# What an Archaeal Fibronectin-Binding Domain Protein Wants from a Nanobody

The target is a fibronectin-binding domain-containing protein from Archaea, possibly one domain of it: MTLEEVGSMAEELRRLPGPYEILELRDGETAILRIVSWERGSIVIHPRYPGAPPEKEIPVLRVHVPETVKPYPPRYWDITAKTLQAQLLPLLTEPGYENYEYVITAHGVAPRKRFTLERRPL

The starting nanobody, with residues numbered sequentially along the chain: QVQLQESGGGLVEAGGSLRLSCLGSGLTLSSYNMGWFRQAPGKEREFVASILRRDGSTNYADSVKGRFTISRDNAKNTVYLQMSSLKPEDTAVYYCAGERSPSSAVWGQGTQVTVSS

Backbone model:
């Protein structure tokens, strides 16, 4: 899935309920996720750059994780980075996606932040 | 060095109250989702309460809803657990924990709470 496809789908997604738990990784940080279910939707953010609108609705990939990954509710992470959504969505749409660990490493800082994504069998 | 230090535990009679404190050193607690967990002897650690950094929303285990309140004082870099209407089954070591991301969890050493009948 391309960045353009992820972006264009946002207008057709419903707003996700509950508190947002945005996955934020610093340069060089790695997250290892087990994903038990996932959903696409949108969330409202409040961008802080000069001239920004007071609210902006963006596409999100909400990934639900087991207690061993996130021991407190809400037990999900909201992925807002479009490049990471584009890498992860094709994998999550495959049958058996829940049988892998997803290893995500952030590189650099916004706006040029990039992610490497590996998966390995459980 | 990043540390969480719990305090305020002790012995209390059933029906009583305690306030636990979690002081952060080397980290700014308002940048973390903060939580309280507990572990009784021979049992698995269980979630008690959390407070989210982004909007301050709180969550509680069903067993403590209405009796325990989590709060945060950013000026003191401290998270609290106000426990009231305590029961013997609340007896446990209570741990403070913080998480900024899946890769950044921090745990305290724990404080003992003992509720006598």
């Amino acid at each position: 899935m391309t960045l353009e496809e992820v972006g264009s789908m946002a207008e057709e997604l419903r707003r996700l309920p509950g508190p947002y738990e945005i996955l934020e990784l610093r340069d060089g940080e790695t997250a290892i996720l087990r994903i038990v279910s996932w959903e696409r939707g949108s969330i409202v953010i409040h961008p802080r750059y000069p001239g920004a609108p007071p609210e902006k609705e963006i596409p999100v990939l909400r990934v639900h994780v087991p207690e061993t990954v996130k021991p407190y509710p809400p037990r999900y992470w909201d992925i807002t980075a479009k490049t990471l959504q584009a890498q992860l969505l094709p994998l999550l749409t495959e049958p058996g996606y829940e049988n892998y660990e997803y290893v995500i490493t952030a590189h650099g800082v916004a706006p040029r932040k990039r992610f490497t994504l590996e998966r390995r069998p459980l | 060095q990043v540390q969480l230090q719990e305090s305020g535990g002790g012995l209390v009679e059933a029906g009583g109250s305690l306030r636990l404190s979690c002081l952060g050193s080397g980290l700014t607690l308002s940048s973390y989702n903060m939580g309280w967990f507990r572990q009784a002897p021979g049992k698995e650690r269980e979630f008690v309460a959390s407070i989210l950094r982004r909007d301050g929303s709180t969550n509680y285990a069903d067993s403590v809803k209405g009796r325990f309140t989590i709060s945060r004082d950013n000026a003191k870099n401290t998270v609290y657990l106000q426990m009231s209407s305590l029961k013997p089954e609340d007896t446990a070591v209570y741990y403070c924990a913080g998480e900024r991301s899946p890769s950044s969890a921090v745990w305290g050493q724990g404080t003992q709470v003992t509720v006598s009948s």

Every structure here is a computed model, and whether a mutation helps, hurts or leaves binding alone was also judged by computation, not measured.

## Trial 1: glycine in place of Arg100

Should we prioritize glycine in place of Arg100 when choosing which binders to make? No, deprioritize it; predicted binding falls sharply, and the starting design remains the current lead.

Arg100 sits in CDR3, where it forms a salt bridge with the target's Glu29 and packs against the target's Arg26, despite the like charges there. With glycine, the model no longer settles on a reliable placement. A likely reason is that glycine has no side chain with which to answer Glu29's negative charge.

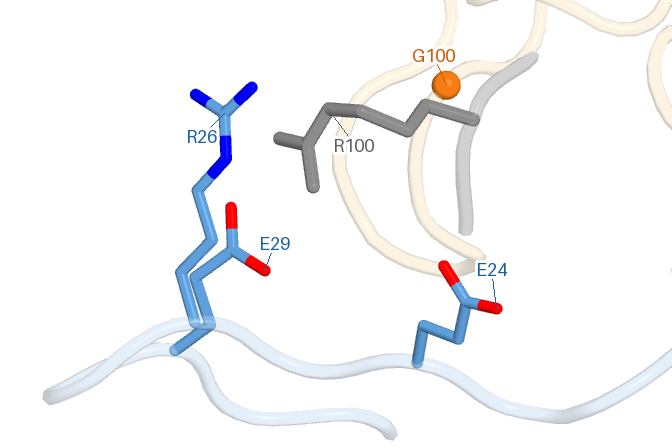
Glycine in place of Arg100, with the old side chain in gray, the new residue in orange and the target's Glu24, Arg26 and Glu29 in blue, laid onto the earlier design's pose. In every panel, a dashed line is a polar contact in that particular model; the text goes by what most predictions agree on, which may be fewer bonds.

## Trial 2: isoleucine in place of Arg54, valine in place of Pro102

Does pairing isoleucine in place of Arg54 with valine in place of Pro102 raise, lower or preserve binding to the target? It lowers it, by a wide margin in the prediction, so the lead is unchanged.

In the lead, Arg54 in CDR2 packs on the target's Ile22 and pairs with the opposite charge of Glu24. Pro102 in CDR3 nestles among the target's Leu23, Ala31, Leu33 and Trp77. The double variant has no trustworthy modelled pose, so its new contacts can't be read. Proline and valine are both hydrophobic, so polarity alone doesn't explain a problem at 102, and the trial can't say which mutation does the damage.

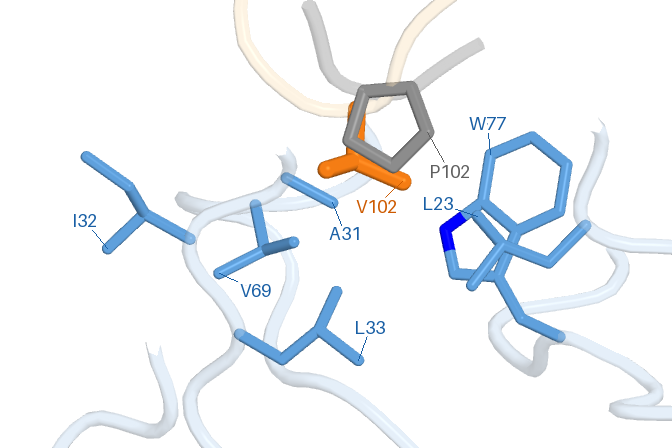
Valine in place of Pro102, shown with the target's Leu23, Ala31, Ile32, Leu33, Val69 and Trp77.

## Trial 3: glutamate in place of Asp55

Does binding rise after glutamate replaces Asp55? Yes, it is predicted to rise, and this variant becomes the current lead.

Asp55, in CDR2, only grazes the target's Pro19. Glutamate carries the same negative charge on a side chain one carbon longer, and it packs against that proline. The extra reach probably helps. Elsewhere, the binder's Ser103 gains a hydrogen bond to the target's Glu29, which may also contribute.

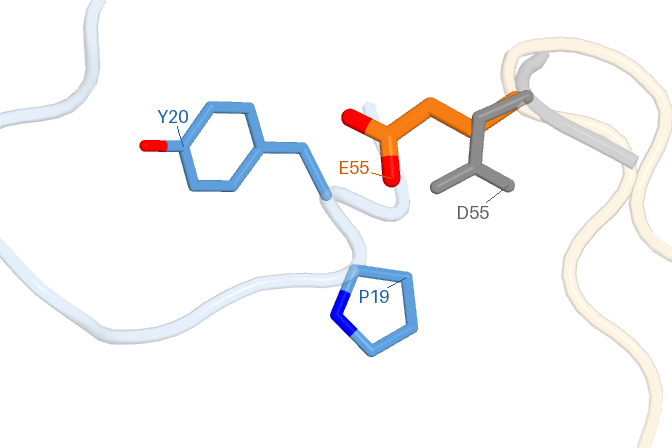
Glutamate in place of Asp55, shown with the target's Pro19 and Tyr20.

## Trial 4: histidine in place of Arg100, lysine in place of Pro102

What is the effect on binding of histidine in place of Arg100 together with lysine in place of Pro102? Negative, and strongly so in the prediction; the Glu55 design stays in the lead.

Both CDR3 residues have clear jobs in the lead: Arg100 holds its salt bridge with the target's Glu29, and Pro102 fills a mostly hydrophobic patch around Leu23, Ala31, Leu33 and Trp77. The variant yields no dependable pose. Lysine's charge is probably unwelcome in that greasy setting, though the histidine could be equally to blame.

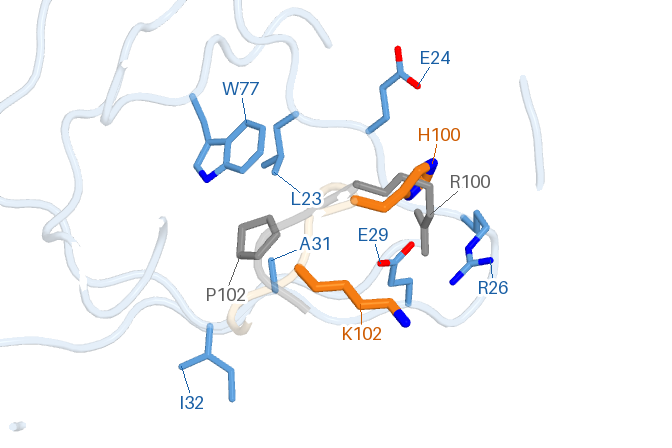
Lysine in place of Pro102 and histidine in place of Arg100, shown with the target's Leu23, Glu24, Arg26, Glu29, Ala31, Ile32 and Trp77.

## Trial 5: alanine in place of Ser50, arginine in place of Glu99

Is the variant with alanine in place of Ser50 and arginine in place of Glu99 predicted to improve on the current lead? No, it is a large step backward, and the lead holds.

Ser50 in CDR2 packs on the target's Tyr72; alanine makes only a glancing contact there. Glu99 in CDR3 hydrogen-bonds to Tyr72 and packs on Trp77, whereas arginine only packs on Tyr72. Losing the hydrogen bond and the Trp77 contact plausibly costs binding, but the two mutations can't be separated.

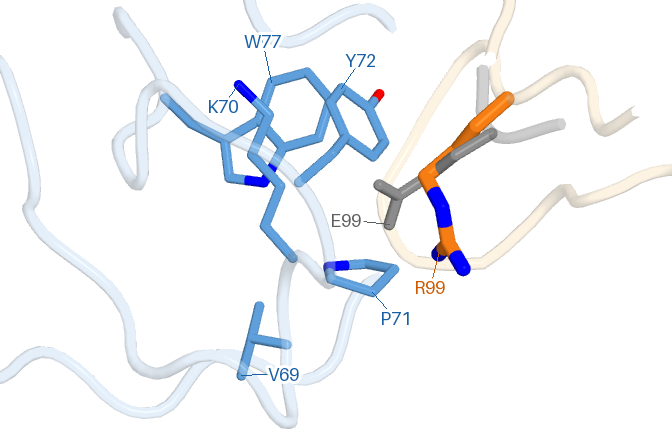
Arginine in place of Glu99, shown with the target's Val69, Lys70, Pro71, Tyr72 and Trp77.

## Trial 6: isoleucine in place of Ser50, methionine in place of Leu52, methionine in place of Ser103

Should a variant with isoleucine in place of Ser50, methionine in place of Leu52 and methionine in place of Ser103 be prioritized for making? No, leave it low on the list; predicted binding drops heavily and the lead stays put.

In the lead, Ser50 touches the target's Tyr72, Leu52 packs on Pro19, Glu21 and Pro74, and Ser103 hydrogen-bonds to Glu29 and to the backbone of Thr30. None of the replacements can be placed with confidence. Swapping two small serines for much bulkier side chains may crowd the interface, but no single mutation can be singled out.

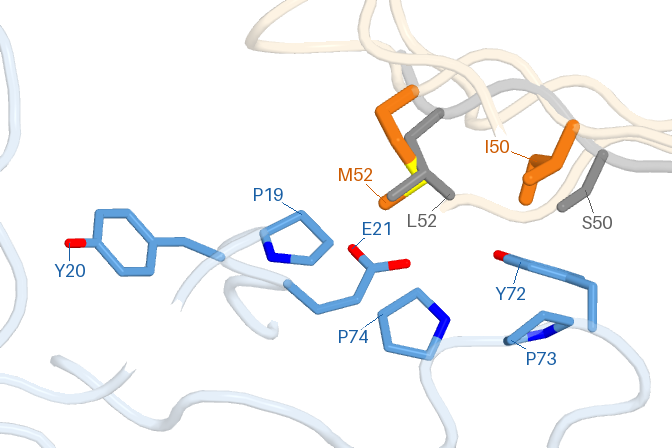
Methionine in place of Leu52 and isoleucine in place of Ser50, shown with the target's Pro19, Tyr20, Glu21, Tyr72, Pro73 and Pro74.

## Trial 7: threonine in place of Ser57, glycine in place of Ser103

Do threonine in place of Ser57 and glycine in place of Ser103 raise, lower or preserve binding? Together they raise it, with a large predicted gain, and the variant takes over as the current lead.

Ser57 in CDR2 barely reaches the target's Pro19, while threonine, with its extra methyl group, packs on it. Glycine gives up Ser103's hydrogen bonds to Glu29 and the Thr30 backbone. Leu52 also gains contact with Tyr72, while Glu99 loses Trp77. The added CDR2 packing may outweigh the losses, but the pair was tried only together.

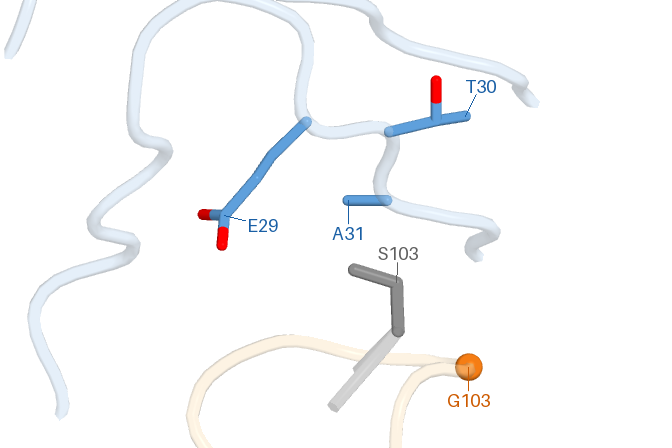
Glycine in place of Ser103, shown with the target's Glu29, Thr30 and Ala31.

## Trial 8: glycine in place of Leu52

Does binding rise once glycine replaces Leu52? No, it is predicted to fall a long way, and the lead is kept.

Leu52 is a busy CDR2 residue, packing on the target's Pro19, Glu21, Tyr72 and Pro74. Glycine makes no lasting contact with any of them. As this is a single mutation, the loss belongs to position 52, most likely because a hydrophobic side chain has vanished from a surface rich in proline and tyrosine.

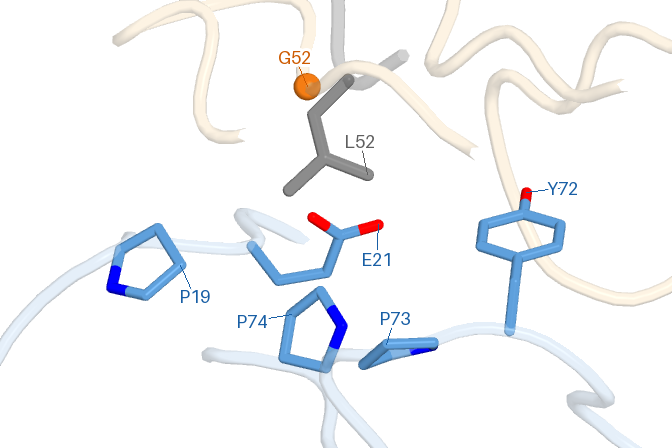
Glycine in place of Leu52, shown with the target's Pro19, Glu21, Tyr72, Pro73 and Pro74.

## Trial 9: asparagine in place of Arg53

What does asparagine in place of Arg53 do to binding? Its predicted effect is negative, a plain loss rather than a drastic one, and the lead carries on unchanged.

Arg53, also in CDR2, hydrogen-bonds through its side chain to the backbone of the target's Ile22. Asparagine is polar too, but it forms no stable contact. It is shorter and uncharged, so it probably can't replace arginine's reach or its attraction to the acidic residues nearby.

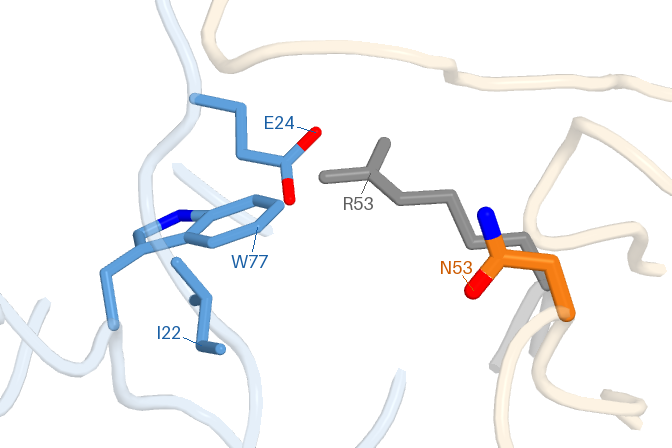
Asparagine in place of Arg53, shown with the target's Ile22, Glu24 and Trp77.

## Trial 10: methionine in place of Arg53, isoleucine in place of Glu55, phenylalanine in place of Pro102

Would methionine in place of Arg53, isoleucine in place of Glu55 and phenylalanine in place of Pro102 together be an improvement on the current lead? No, the prediction is a big step backward, so the lead remains.

In the lead, Arg53 bonds to the target's Ile22 backbone, Glu55 packs on Pro19, and Pro102 packs on Leu23, Ala31, Leu33 and Trp77, with a further hydrogen bond between the backbones of Pro102 and the target's Ile32. The model finds no convincing arrangement for the replacements. Phenylalanine is hydrophobic but much larger than proline, so it may not fit, though the other two mutations may share the blame.

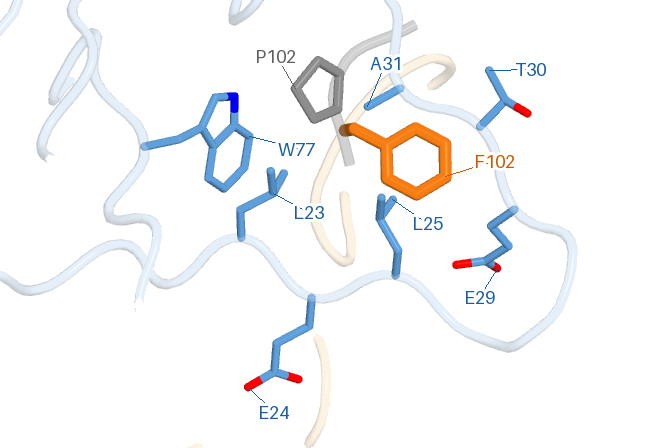
Phenylalanine in place of Pro102, shown with the target's Leu23, Glu24, Leu25, Glu29, Thr30, Ala31 and Trp77.

## Trial 11: threonine in place of Asn33, valine in place of Leu52, tyrosine in place of Arg54

Should threonine in place of Asn33, valine in place of Leu52 and tyrosine in place of Arg54 move up the list as a set? No, they belong near the bottom; predicted binding falls steeply and the lead is retained.

Asn33 in CDR1 hydrogen-bonds to the target's Glu21 and Tyr72; threonine keeps only the Glu21 bond. Valine retains Pro19 and Pro74 but loses Glu21 and Tyr72, probably because it is smaller than leucine. Tyrosine trades packing on Ile22 for a hydrogen bond to Glu24. Arg53 gains a salt bridge with Glu21, yet Ser50 and Glu99 stop packing on Tyr72. The individual shares remain unknown.

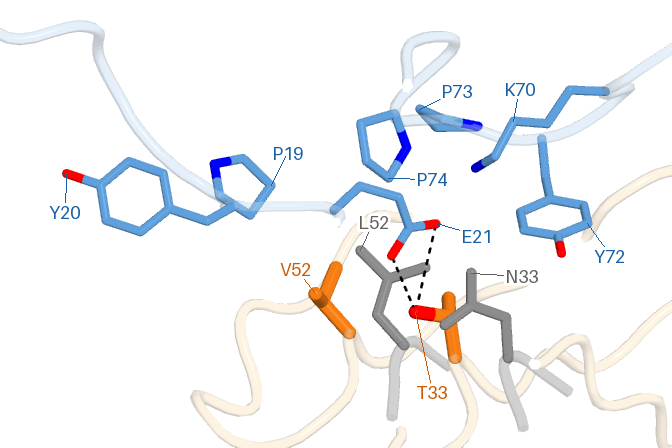
Valine in place of Leu52 and threonine in place of Asn33, shown with the target's Pro19, Tyr20, Glu21, Lys70, Tyr72, Pro73 and Pro74.

## Trial 12: threonine in place of Asn59

Does threonine in place of Asn59 raise, lower or preserve binding? It is predicted to preserve it, roughly level with the lead, which is not replaced.

Asn59, near the end of CDR2, packs on the target's Pro73, and so does threonine. Both side chains are small, polar and uncharged, which probably makes them interchangeable here.

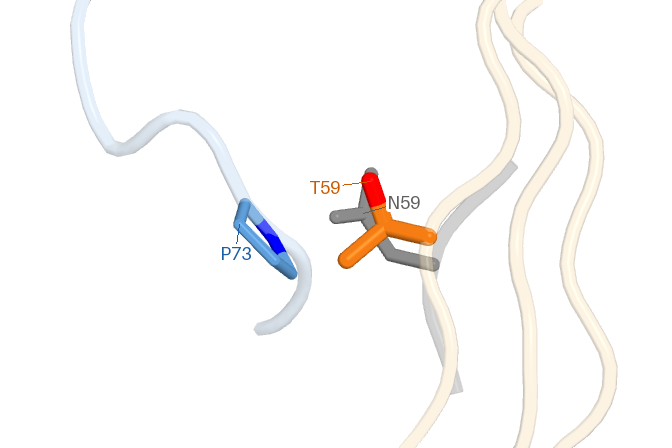
Threonine in place of Asn59, shown with the target's Pro73.

## Trial 13: arginine in place of Leu52, phenylalanine in place of Pro102

Is binding higher after arginine replaces Leu52 and phenylalanine replaces Pro102? No, it is predicted to be far lower, and the lead stands.

Leu52 lies against the target's Pro19, Glu21, Tyr72 and Pro74, while Pro102 occupies the patch around Leu23, Ala31, Leu33 and Trp77. Neither new residue has a pose worth trusting. Arginine swaps a compact hydrophobic group for a long charged one, a doubtful match for the prolines, but the phenylalanine could also be responsible.

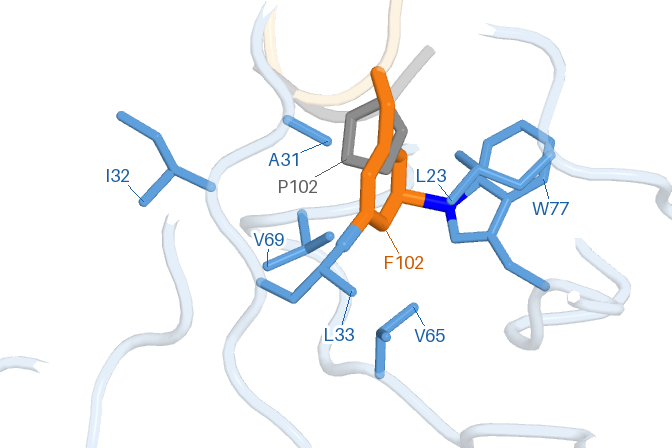
Phenylalanine in place of Pro102, shown with the target's Leu23, Ala31, Ile32, Leu33, Val65, Val69 and Trp77.

## Trial 14: leucine in place of Arg54

What is the effect of leucine in place of Arg54? Neutral, according to the prediction, and the lead is not displaced.

In the current lead, Arg54 packs on the target's Ile22, and leucine does the same. Meanwhile, the neighboring Arg53 picks up a salt bridge with Glu24. Leucine's hydrophobic side chain suits Ile22, which may be why arginine's charge isn't missed.

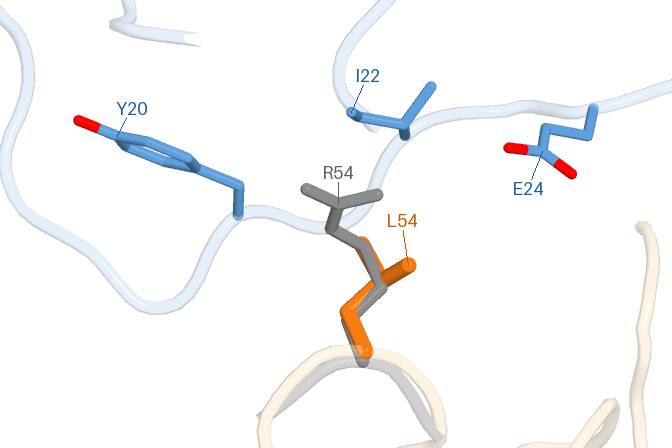
Leucine in place of Arg54, shown with the target's Tyr20, Ile22 and Glu24.

## Trial 15: asparagine in place of Arg54

Is the variant with asparagine in place of Arg54 predicted to be better than the current lead? No, it comes out roughly equal, so the lead stays.

Asparagine lets go of the target's Ile22 and merely brushes Tyr20. That the prediction stays flat suggests the Ile22 contact contributes little on its own.

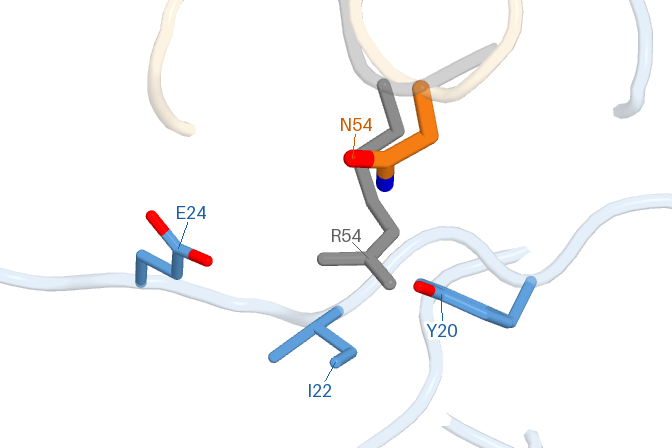
Asparagine in place of Arg54, shown with the target's Tyr20, Ile22 and Glu24.

## Trial 16: arginine in place of Asn59, methionine in place of Glu99

Should arginine in place of Asn59 with methionine in place of Glu99 be a priority to make? No, pass it over; predicted binding falls greatly and the lead is untouched.

Arginine replaces Asn59's packing on the target's Pro73 with faint contacts to Pro19, Pro73 and Pro74. Methionine actually touches more of the target, packing on Lys70, Pro71, Tyr72 and Trp77, but it can't keep Glu99's side-chain hydrogen bond to Tyr72. Leu52 also loses Tyr72 and Pro74. Greater contact at 99 evidently isn't enough, though which mutation matters more is unclear.

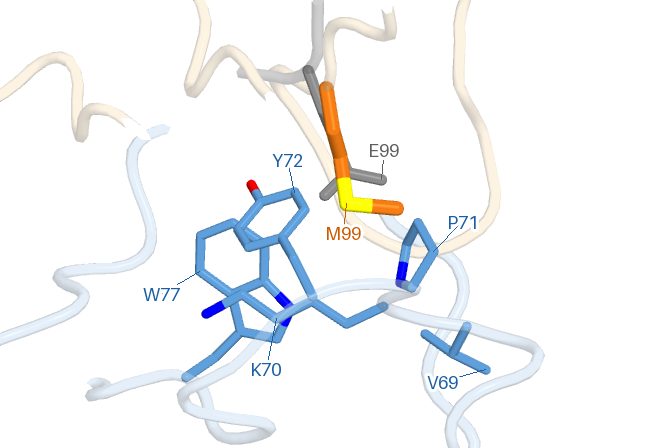
Methionine in place of Glu99, shown with the target's Val69, Lys70, Pro71, Tyr72 and Trp77.

## Trial 17: serine in place of Glu55, glutamine in place of Glu99, serine in place of Gly103

Do serine in place of Glu55, glutamine in place of Glu99 and serine in place of Gly103 raise, lower or preserve binding as a group? They raise it in the prediction, a plain improvement, and the triple variant becomes the current lead.

Serine at 55 gives up most of the contact with the target's Pro19. Glutamine keeps the hydrogen bond to Tyr72, adds one to the backbone of Val69, and packs on Tyr72 and Trp77. Serine at 103 restores the hydrogen bonds to Glu29 and the Thr30 backbone and packs on Ala31, while Ser101 also bonds to Glu29. The new polar contacts probably outweigh the loss at 55, but the credit can't be divided.

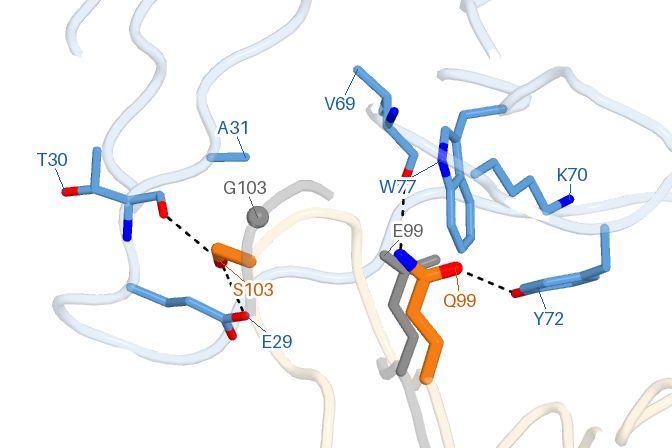
Glutamine in place of Glu99 and serine in place of Gly103, shown with the target's Glu29, Thr30, Ala31, Val69, Lys70, Tyr72 and Trp77.

## Trial 18: leucine in place of Arg53

Does binding rise after leucine replaces Arg53? No, it is predicted to fall substantially, and the lead is kept.

Arg53 makes only slight contact with the target's Ile22 and Glu24 in this lead, and leucine makes none that lasts. The hydrogen bonds from Ser101 and Ser103 to Glu29 disappear as well. Losing a positive charge near acidic residues may matter, but the direct contacts at 53 don't fully explain so large a drop.

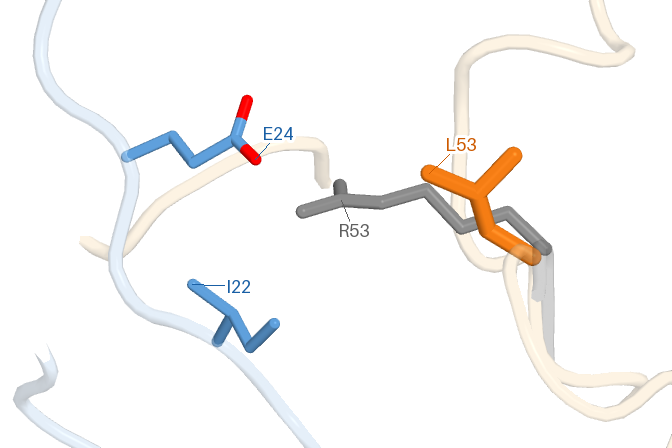
Leucine in place of Arg53, shown with the target's Ile22 and Glu24.

## Trial 19: aspartate in place of Asn33, glycine in place of Ser50, asparagine in place of Ser103

What do aspartate in place of Asn33, glycine in place of Ser50 and asparagine in place of Ser103 do to binding? The prediction is negative, by a large margin, and the lead from Trial 17 remains.

Aspartate puts a negative charge close to the target's Glu21, where Asn33 had made a hydrogen bond; that repulsion probably hurts. Glycine drops Ser50's contact with Tyr72. Asparagine at 103 gives up Glu29, Thr30 and Ala31 for Ile32. Leu52 and Gln99 also lose contacts with Tyr72. The three mutations can't be ranked.

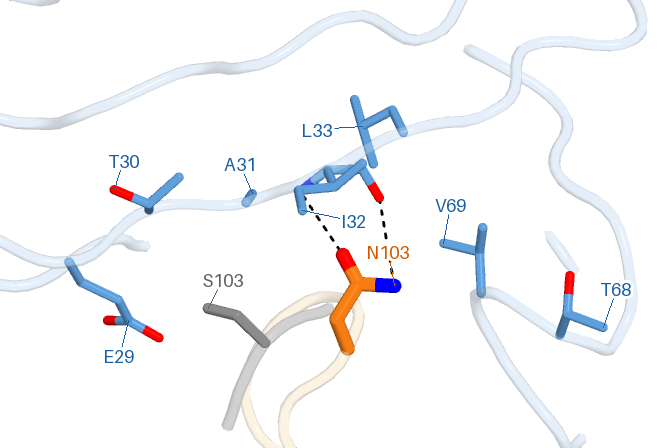
Asparagine in place of Ser103, shown with the target's Glu29, Thr30, Ala31, Ile32, Leu33, Thr68 and Val69.

## The best design

The best design overall is the Trial 17 variant. It differs from the start by serine in place of Asp55, threonine in place of Ser57 and glutamine in place of Glu99, and its predicted binding is far better than the starting design's: QVQLQESGGGLVEAGGSLRLSCLGSGLTLSSYNMGWFRQAPGKEREFVASILRRSGTTNYADSVKGRFTISRDNAKNTVYLQMSSLKPEDTAVYYCAGQRSPSSAVWGQGTQVTVSS

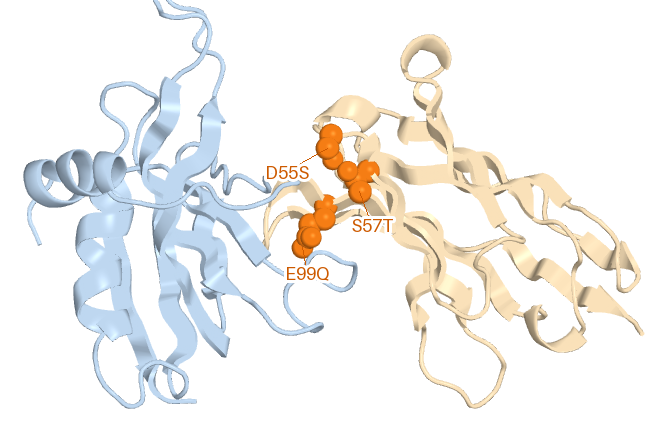
The whole final complex, with the target in pale blue, the binder in pale orange and the side chains that differ from the start as orange spheres.

## What this target wants from a binder

The predictions favor a hydrophobic side chain at 52, facing the target's Pro19, Tyr72 and Pro74. Leucine is the best tried, and glycine alone is predicted to be very costly. They also favor proline at 102, against Leu23, Ala31, Leu33 and Trp77. Valine, lysine and phenylalanine all accompany large predicted losses there, though never as lone mutations.

Positive charge suits the acidic side of the site. Arg100 pairs with Glu29, and replacing it with glycine alone is predicted to be very damaging. Arg53 is also worth keeping, even though its contacts are modest. Arg54 is more forgiving: leucine and asparagine each leave the prediction flat.

Around Tyr72, the predictions favor polar residues that can hydrogen-bond: asparagine at 33, and glutamine or glutamate at 99. Small serine looks best at 50. Aspartate at 33 and arginine or methionine at 99 appear only in losing combinations, so caution is wise, not certainty. At 59, asparagine and threonine look equivalent.

Threonine at 57 and a small residue at 103 feature in the predicted gains. Serine at 103 adds hydrogen bonds, but glycine was also part of an improvement. Position 55 accepts glutamate or serine. Above all, the predictions advise against stripping away Leu52 or Arg100. They also give reason to be wary of placing negative charge beside Glu21, and of assuming that more contact at a position means tighter predicted binding.